The binder covers a largely helical surface of a bacterial YbjN domain-containing protein, where nonpolar side chains lie among polar ones, bordered by loops and strands. The structures here are models, so every effect on binding is a prediction rather than a measurement.

Target sequence: MLARLQKIKEWLTALPCKATLDKEQKVLVVSLHEAILMIEARQYADEWLYLFTAPVSFYTRLTPELMRLLLSNSQHLHIGTPRVEEEGLYLRHTLFEDELNAQTLLKVVGNLAIASQNLTAHIISAFGGISPIEYFSRQR

Starting binder: GEKTYEEFSKEFFNFIVKLESRDRFSREELKKLIKEYLDFRKEFKKKFPEKFELLDSVYMGFFSEEEAKKELKELN

Backbone model:
Amino acid sequence: MLARLQKIKEWLTALPCKATLDKEQKVLVVSLHEAILMIEARQYADEWLYLFTAPVSFYTRLTPELMRLLLSNSQHLHIGTPRVEEEGLYLRHTLFEDELNAQTLLKVVGNLAIASQNLTAHIISAFGGISPIEYFSRQR
Amino acid sequence: GEKTYEEFSKEFFNFIVKLESRDRFSREELKKLIKEYLDFRKEFKKKFPEKFELLDSVYMGFFSEEEAKKELKELN
Repeated sequence: MLARLQKIKEWLTALPCKATLDKEQKVLVVSLHEAILMIEARQYADEWLYLFTAPVSFYTRLTPELMRLLLSNSQHLHIGTPRVEEEGLYLRHTLFEDELNAQTLLKVVGNLAIASQNLTAHIISAFGGISPIEYFSRQR
Repeated sequence: GEKTYEEFSKEFFNFIVKLESRDRFSREELKKLIKEYLDFRKEFKKKFPEKFELLDSVYMGFFSEEEAKKELKELN
């Protein structure tokens, strides 16, 4: 698990991003400009899955209009599934091990970063809340 | 002073994020933004051609140079 994330960290040096491996939580935290991503590797039976999670916003009003938008609208999402949690909104994408290579990794990270930041701008403007950068800076 | 790769890459990212929300701009704002983006692409490609091609390929599917030129022509 950690060796797999270390390899991903090495591949990410090709992007203008900062990647930090949290060995305790077994997650690779990536910042690409203002976008934040978390990358995990999980084993199911004899197969590995790679989970990419990008927070979108925190403390956003969870109105029926927002829910309908997230459920009915995928035009902002070349990849990434919206997830609604109690405090935050996220995009998630999963790759099987045989899909992961240096090129697909960079494309997933780049596209998920663009999509999350675009959604951040729209959602905060229309439904309120704070950006992931602001949220995590308050946790310090 | 001359822009660094880090500055170019941040501007590229920000242009793409804005242009994916282009329905939020007036006609005149969008014309200006697209012209700035096309000029920016030329400058970035000239200064850091290999890194530009990498990032352009990574962000594929978001507002290509061809799409930007087509949209600018339709806005005139």

All changes are in the binder. Each variant is compared with the parent sequence, the best design up to that point.

## Variant 1: Val17Ser and Gly61Leu

Val17, in the binder's first helix, packs against target Ile114, Gln117 and Asn118, while the backbone of loop residue Gly61 hydrogen-bonds to target His78. Predicted affinity decreases with the pair. Ser17 only grazes valine's partners, and Leu61 just brushes target Asn111. Lost packing or the lost bond could be responsible.

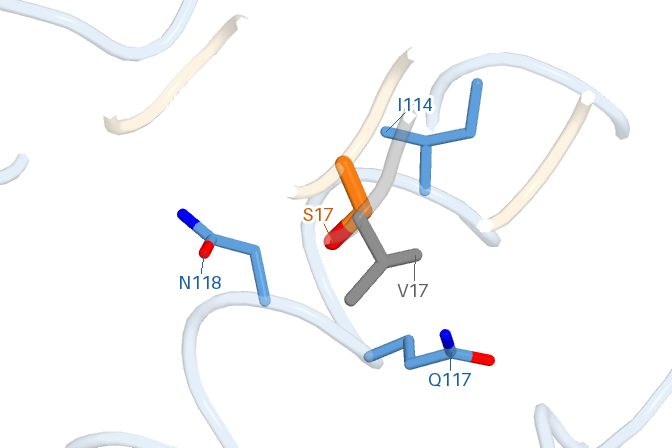
Val17Ser beside target Ile114, Gln117 and Asn118, with the old side chain gray, the new one orange and target residues blue. Here and below, any dashes link polar atoms that lie close in one sampled model; some don't hold up in repeat predictions, and the text doesn't count them.

## Variant 2: Tyr5Leu and Ser9Gln

Both first-helix residues rest on target Pro16, and the Ser9 backbone bonds to target His33. This variant ranks far worse and has no reliable modeled pose, leaving the role of each change unclear.

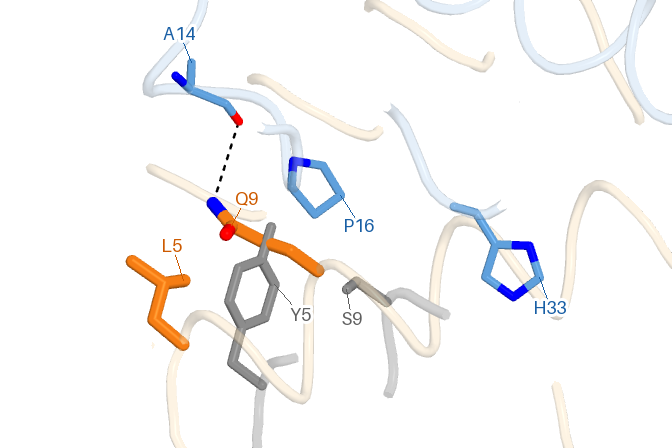
Tyr5Leu and Ser9Gln with target Ala14, Pro16 and His33.

## Variant 3: Arg24Leu and Tyr59Phe

Arg24, in the first helix, lies against target His122, and loop residue Tyr59 covers target Gly110 and Ile114. Predicted affinity is much lower, and the binder cannot be placed with confidence. Both changes remove polar groups, but their effects cannot be separated.

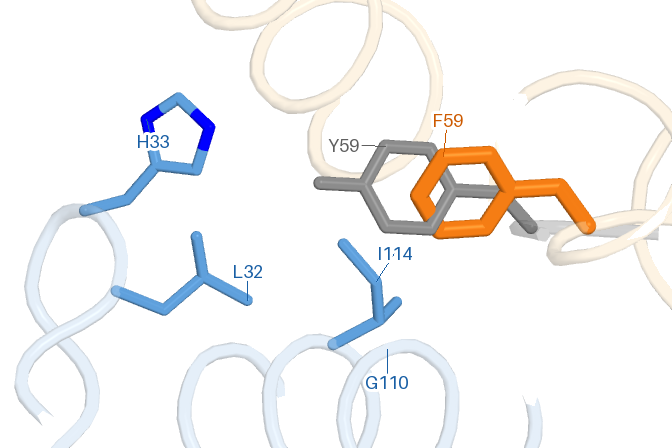
Tyr59Phe with target Leu32, His33, Gly110 and Ile114.

## Variant 4: Val17Phe

An aromatic ring replaces the valine that meets target Ile114, Gln117 and Asn118. The change is computed to be strongly unfavorable. No dependable pose emerges, perhaps because the ring is too large to fit between the helices.

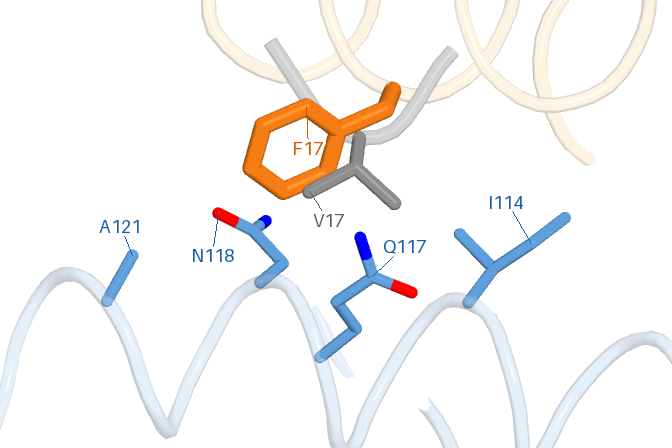
Val17Phe with target Ile114, Gln117, Asn118 and Ala121.

## Variant 5: Phe13Gln

Phe13 reaches from the first helix to target Leu32, His33, Ala113, Ile114 and Gln117. Glutamine comes out behind in the prediction. It retains His33 and Ile114 and hydrogen-bonds to Gln117, but loses Leu32 and Ala113. New polar bonds, here and nearby, apparently cannot replace the ring's nonpolar packing.

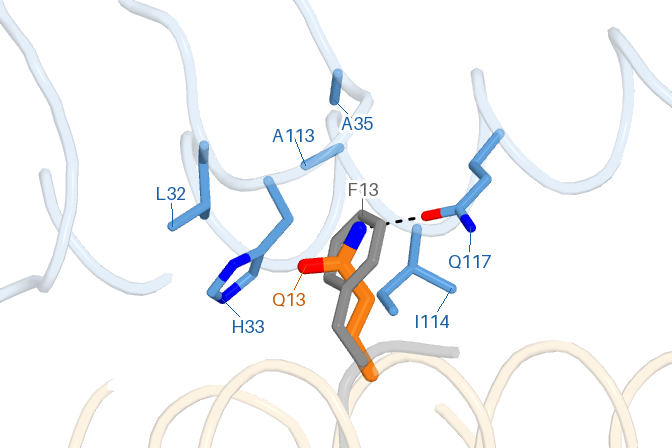
Phe13Gln with target Leu32, His33, Ala35, Ala113, Ile114 and Gln117.

## Variant 6: Ser9Gly and Arg24Lys

Ser9 contacts target Pro16 and His33, and Arg24 contacts target His122. Predicted affinity decreases sharply. Gly9 scarcely reaches Pro16, Lys24 has no stable partner, and binder Val17 and Ser21 lose their bonds to target Asn118. Glycine's flexibility or lysine's lack of a flat guanidinium group may loosen the helix's fit.

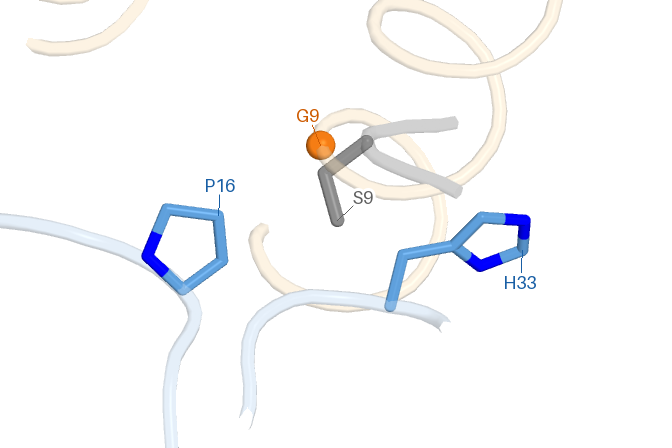
Ser9Gly with target Pro16 and His33.

## Variant 7: Leu55Phe

Leu55, in the binder's third helix, packs against target Pro16. The variant ranks much worse, with no trustworthy pose. Since phenylalanine is also nonpolar, size or shape is the likelier difficulty.

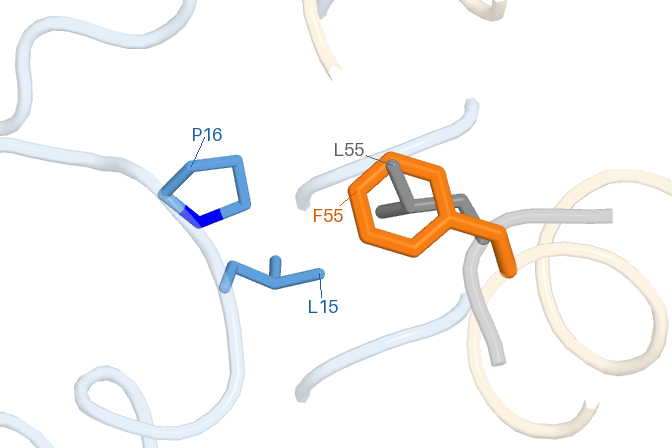
Leu55Phe with target Leu15 and Pro16.

## Variant 8: Tyr59Met

The tyrosine over target Gly110 and Ile114 becomes a flexible chain. Predicted affinity is far lower, and the placement is uncertain. Glycine leaves an exposed patch on a helix that a flat ring may cover well, although the hydroxyl, also absent from Tyr59Phe, could matter too.

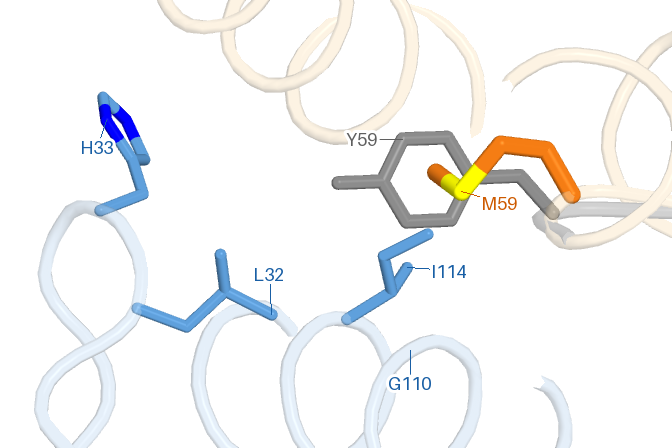
Tyr59Met with target Leu32, His33, Gly110 and Ile114.

## Variant 9: Val17Met

A longer nonpolar chain replaces valine against target Ile114, Gln117 and Asn118. This is computed to be unfavorable. Met17 keeps the latter two contacts but loses Ile114 and the backbone bond to Asn118, suggesting that nonpolar character alone is insufficient.

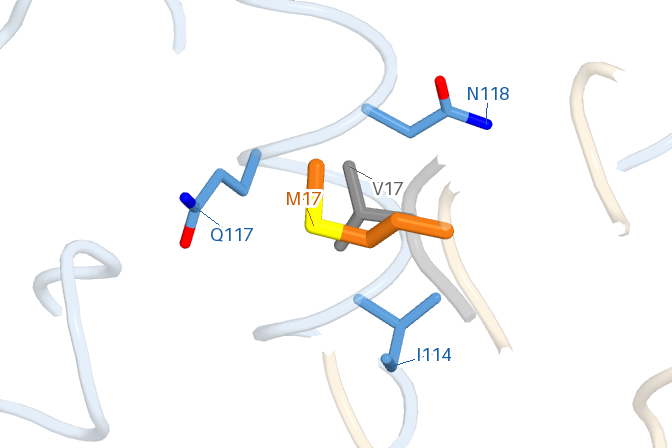
Val17Met with target Ile114, Gln117 and Asn118.

## Variant 10: Val17Gln

The same valine, which touches target Ile114 and the amides of Gln117 and Asn118, becomes an amide itself. Predicted affinity is lower. Gln17 packs only against Asn118, which loses its bond to binder Ser21. With smaller, larger and polar replacements all behind, valine's compact branched shape appears to suit the site.

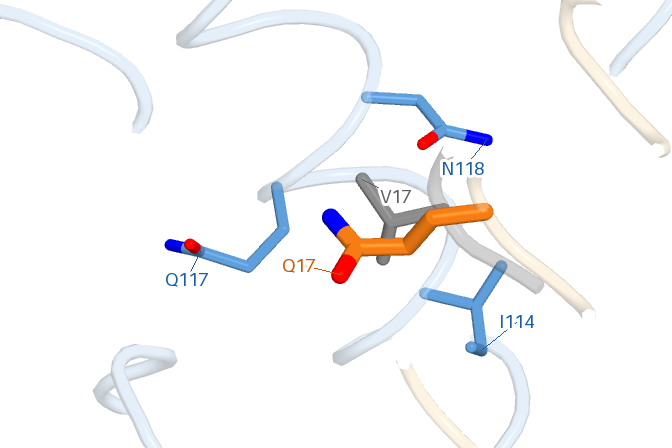
Val17Gln with target Ile114, Gln117 and Asn118.

## Variant 11: Leu55Arg

A long, charged side chain replaces the leucine on target Pro16. The variant comes out far behind in the prediction and lacks a convincing pose. As with phenylalanine, extra bulk may interfere, and charge is a poor match for proline's nonpolar ring.

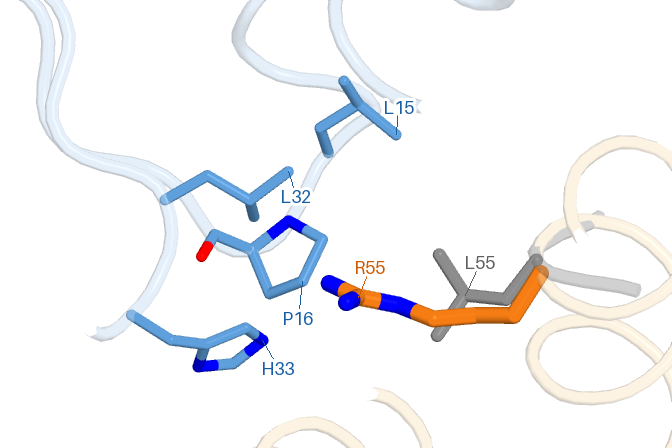
Leu55Arg laid onto the earlier design's pose, with target Leu15, Pro16, Leu32 and His33.

## Variant 12: Phe62Thr

Phe62, in the loop after the binder's third helix, touches target His78, Asn111 and Ile114. Predicted affinity increases, and Phe62Thr enters the parent sequence. Thr62 makes no stable contact and Gly61 loses its bond to His78, but binder Met60 now packs against Asn111 and bonds to it through the backbone. Removing the ring may let the loop settle differently.

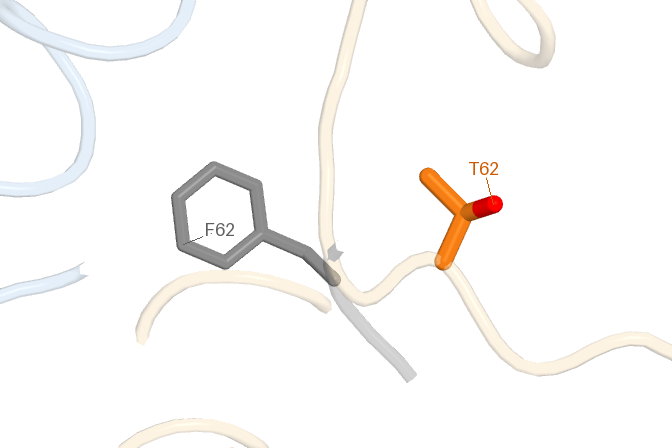
Phe62Thr, with the old binder laid onto the new pose and no target residue close enough to draw.

## Variant 13: Tyr5Thr and Phe13Asn

Tyr5 rests on target Pro16, and Phe13 spans the patch around target Leu32 and Ile114. The pair ranks worse than the new parent sequence. Thr5 loses contact, while Asn13 only touches target His33 and bonds to Gln117. This echoes Phe13Gln, though either lost ring could contribute.

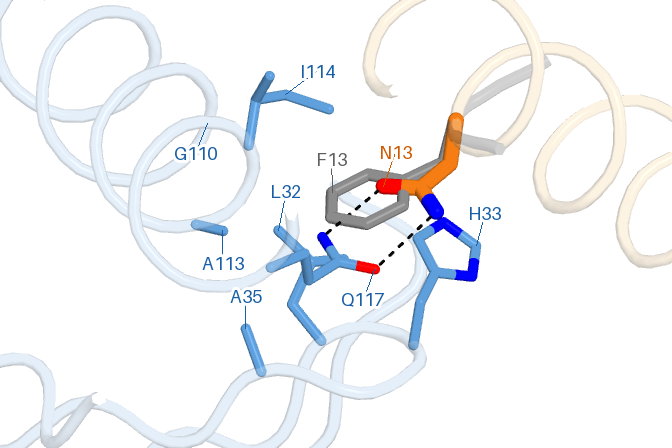
Phe13Asn with target Leu32, His33, Ala35, Gly110, Ala113, Ile114 and Gln117.

## Variant 14: Phe8Leu

Phe8, in the first helix, has no lasting contact with the target. Predicted affinity is essentially unchanged, and the parent sequence stands. Leu8 also stays out of the interface, which probably explains the tolerance.

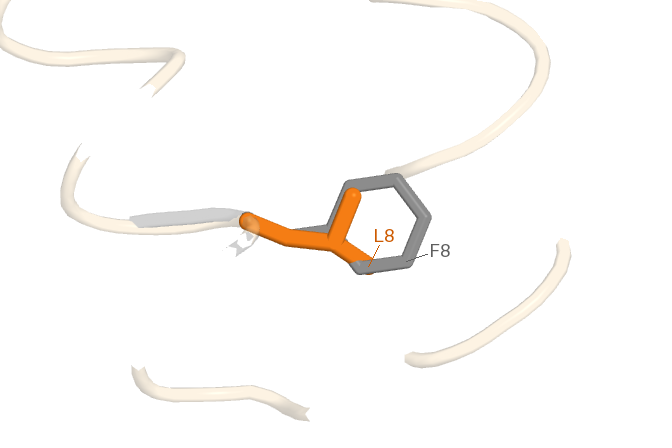
Phe8Leu, with no target residue close enough to draw.

## Variant 15: Ile16Leu and Gly61Pro

Ile16, in the first helix, packs against target Ile114, while Gly61 now has no steady partner. The pair is computed to be favorable, and both changes are carried forward. Leu16 keeps Ile114, and Pro61 lightly touches target His78 and Asn111. Binder Glu20 gains target Asn118, and Met60 shifts its packing from Asn111 to target Lys107. Proline may stiffen the loop, but neither change is tested alone.

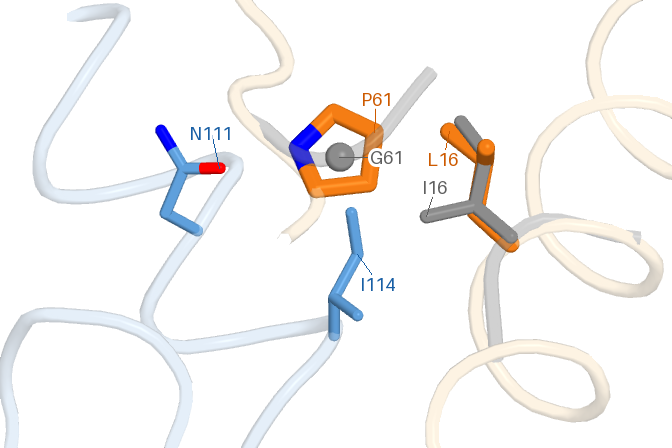
Ile16Leu and Gly61Pro with target Asn111 and Ile114.

## Variant 16: Ser57Glu and Ala68Gly

Ser57, in the third helix, skims target Lys107, and Ala68, in the fourth, makes no steady contact. Predicted affinity decreases. Glu57 hydrogen-bonds to target Gln103 and Gly68 remains out of contact, but binder Met60 loses its backbone bond to target Asn111. A shifted loop or a helix weakened by glycine could outweigh the new bond.

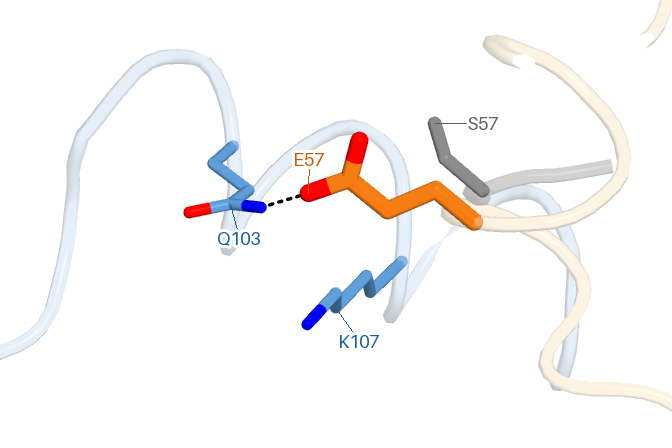
Ser57Glu with target Gln103 and Lys107.

## What the target favors

The best design is variant 15, carrying Ile16Leu, Gly61Pro and Phe62Thr. It ranks far better than the start, and its interface is modeled with confidence.

Final binder: GEKTYEEFSKEFFNFLVKLESRDRFSREELKKLIKEYLDFRKEFKKKFPEKFELLDSVYMPTFSEEEAKKELKELN

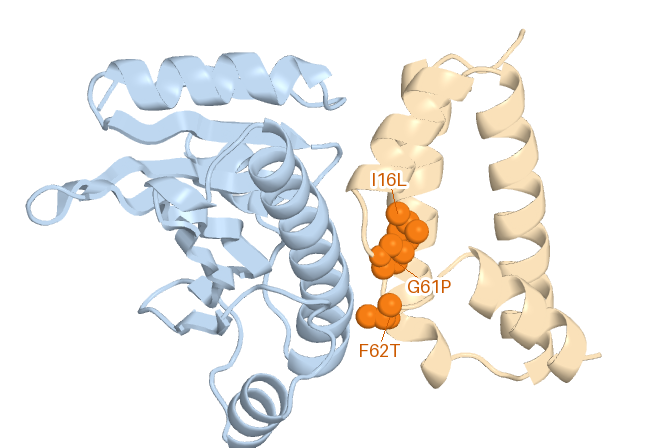
The final complex, with the target pale blue, the binder pale orange and side chains that differ from the start as orange spheres.

The predictions favor nonpolar packing around target Ile114: an aromatic ring at binder position 13, a compact valine at 17, leucine or isoleucine at 16, and tyrosine at 59 over target Gly110. At target Pro16 they favor leucine at 55. Keeping binder Tyr5, Ser9 and Arg24 also looks prudent, although these are changed only in pairs.

Polar contacts border this core, with binder Ser21 bonding to target Asn118 and Arg24 to target His122. In the binder's loop, the predictions favor threonine over phenylalanine at 62, with proline at 61 as part of a favorable pair. In the final model, Thr62 rests on target His78, and the Met60 backbone bonds to both His78 and target Asn111.

The predictions argue against added bulk at binder positions 17 and 55, methionine at 59, and trading the ring at 13 for a hydrogen bond.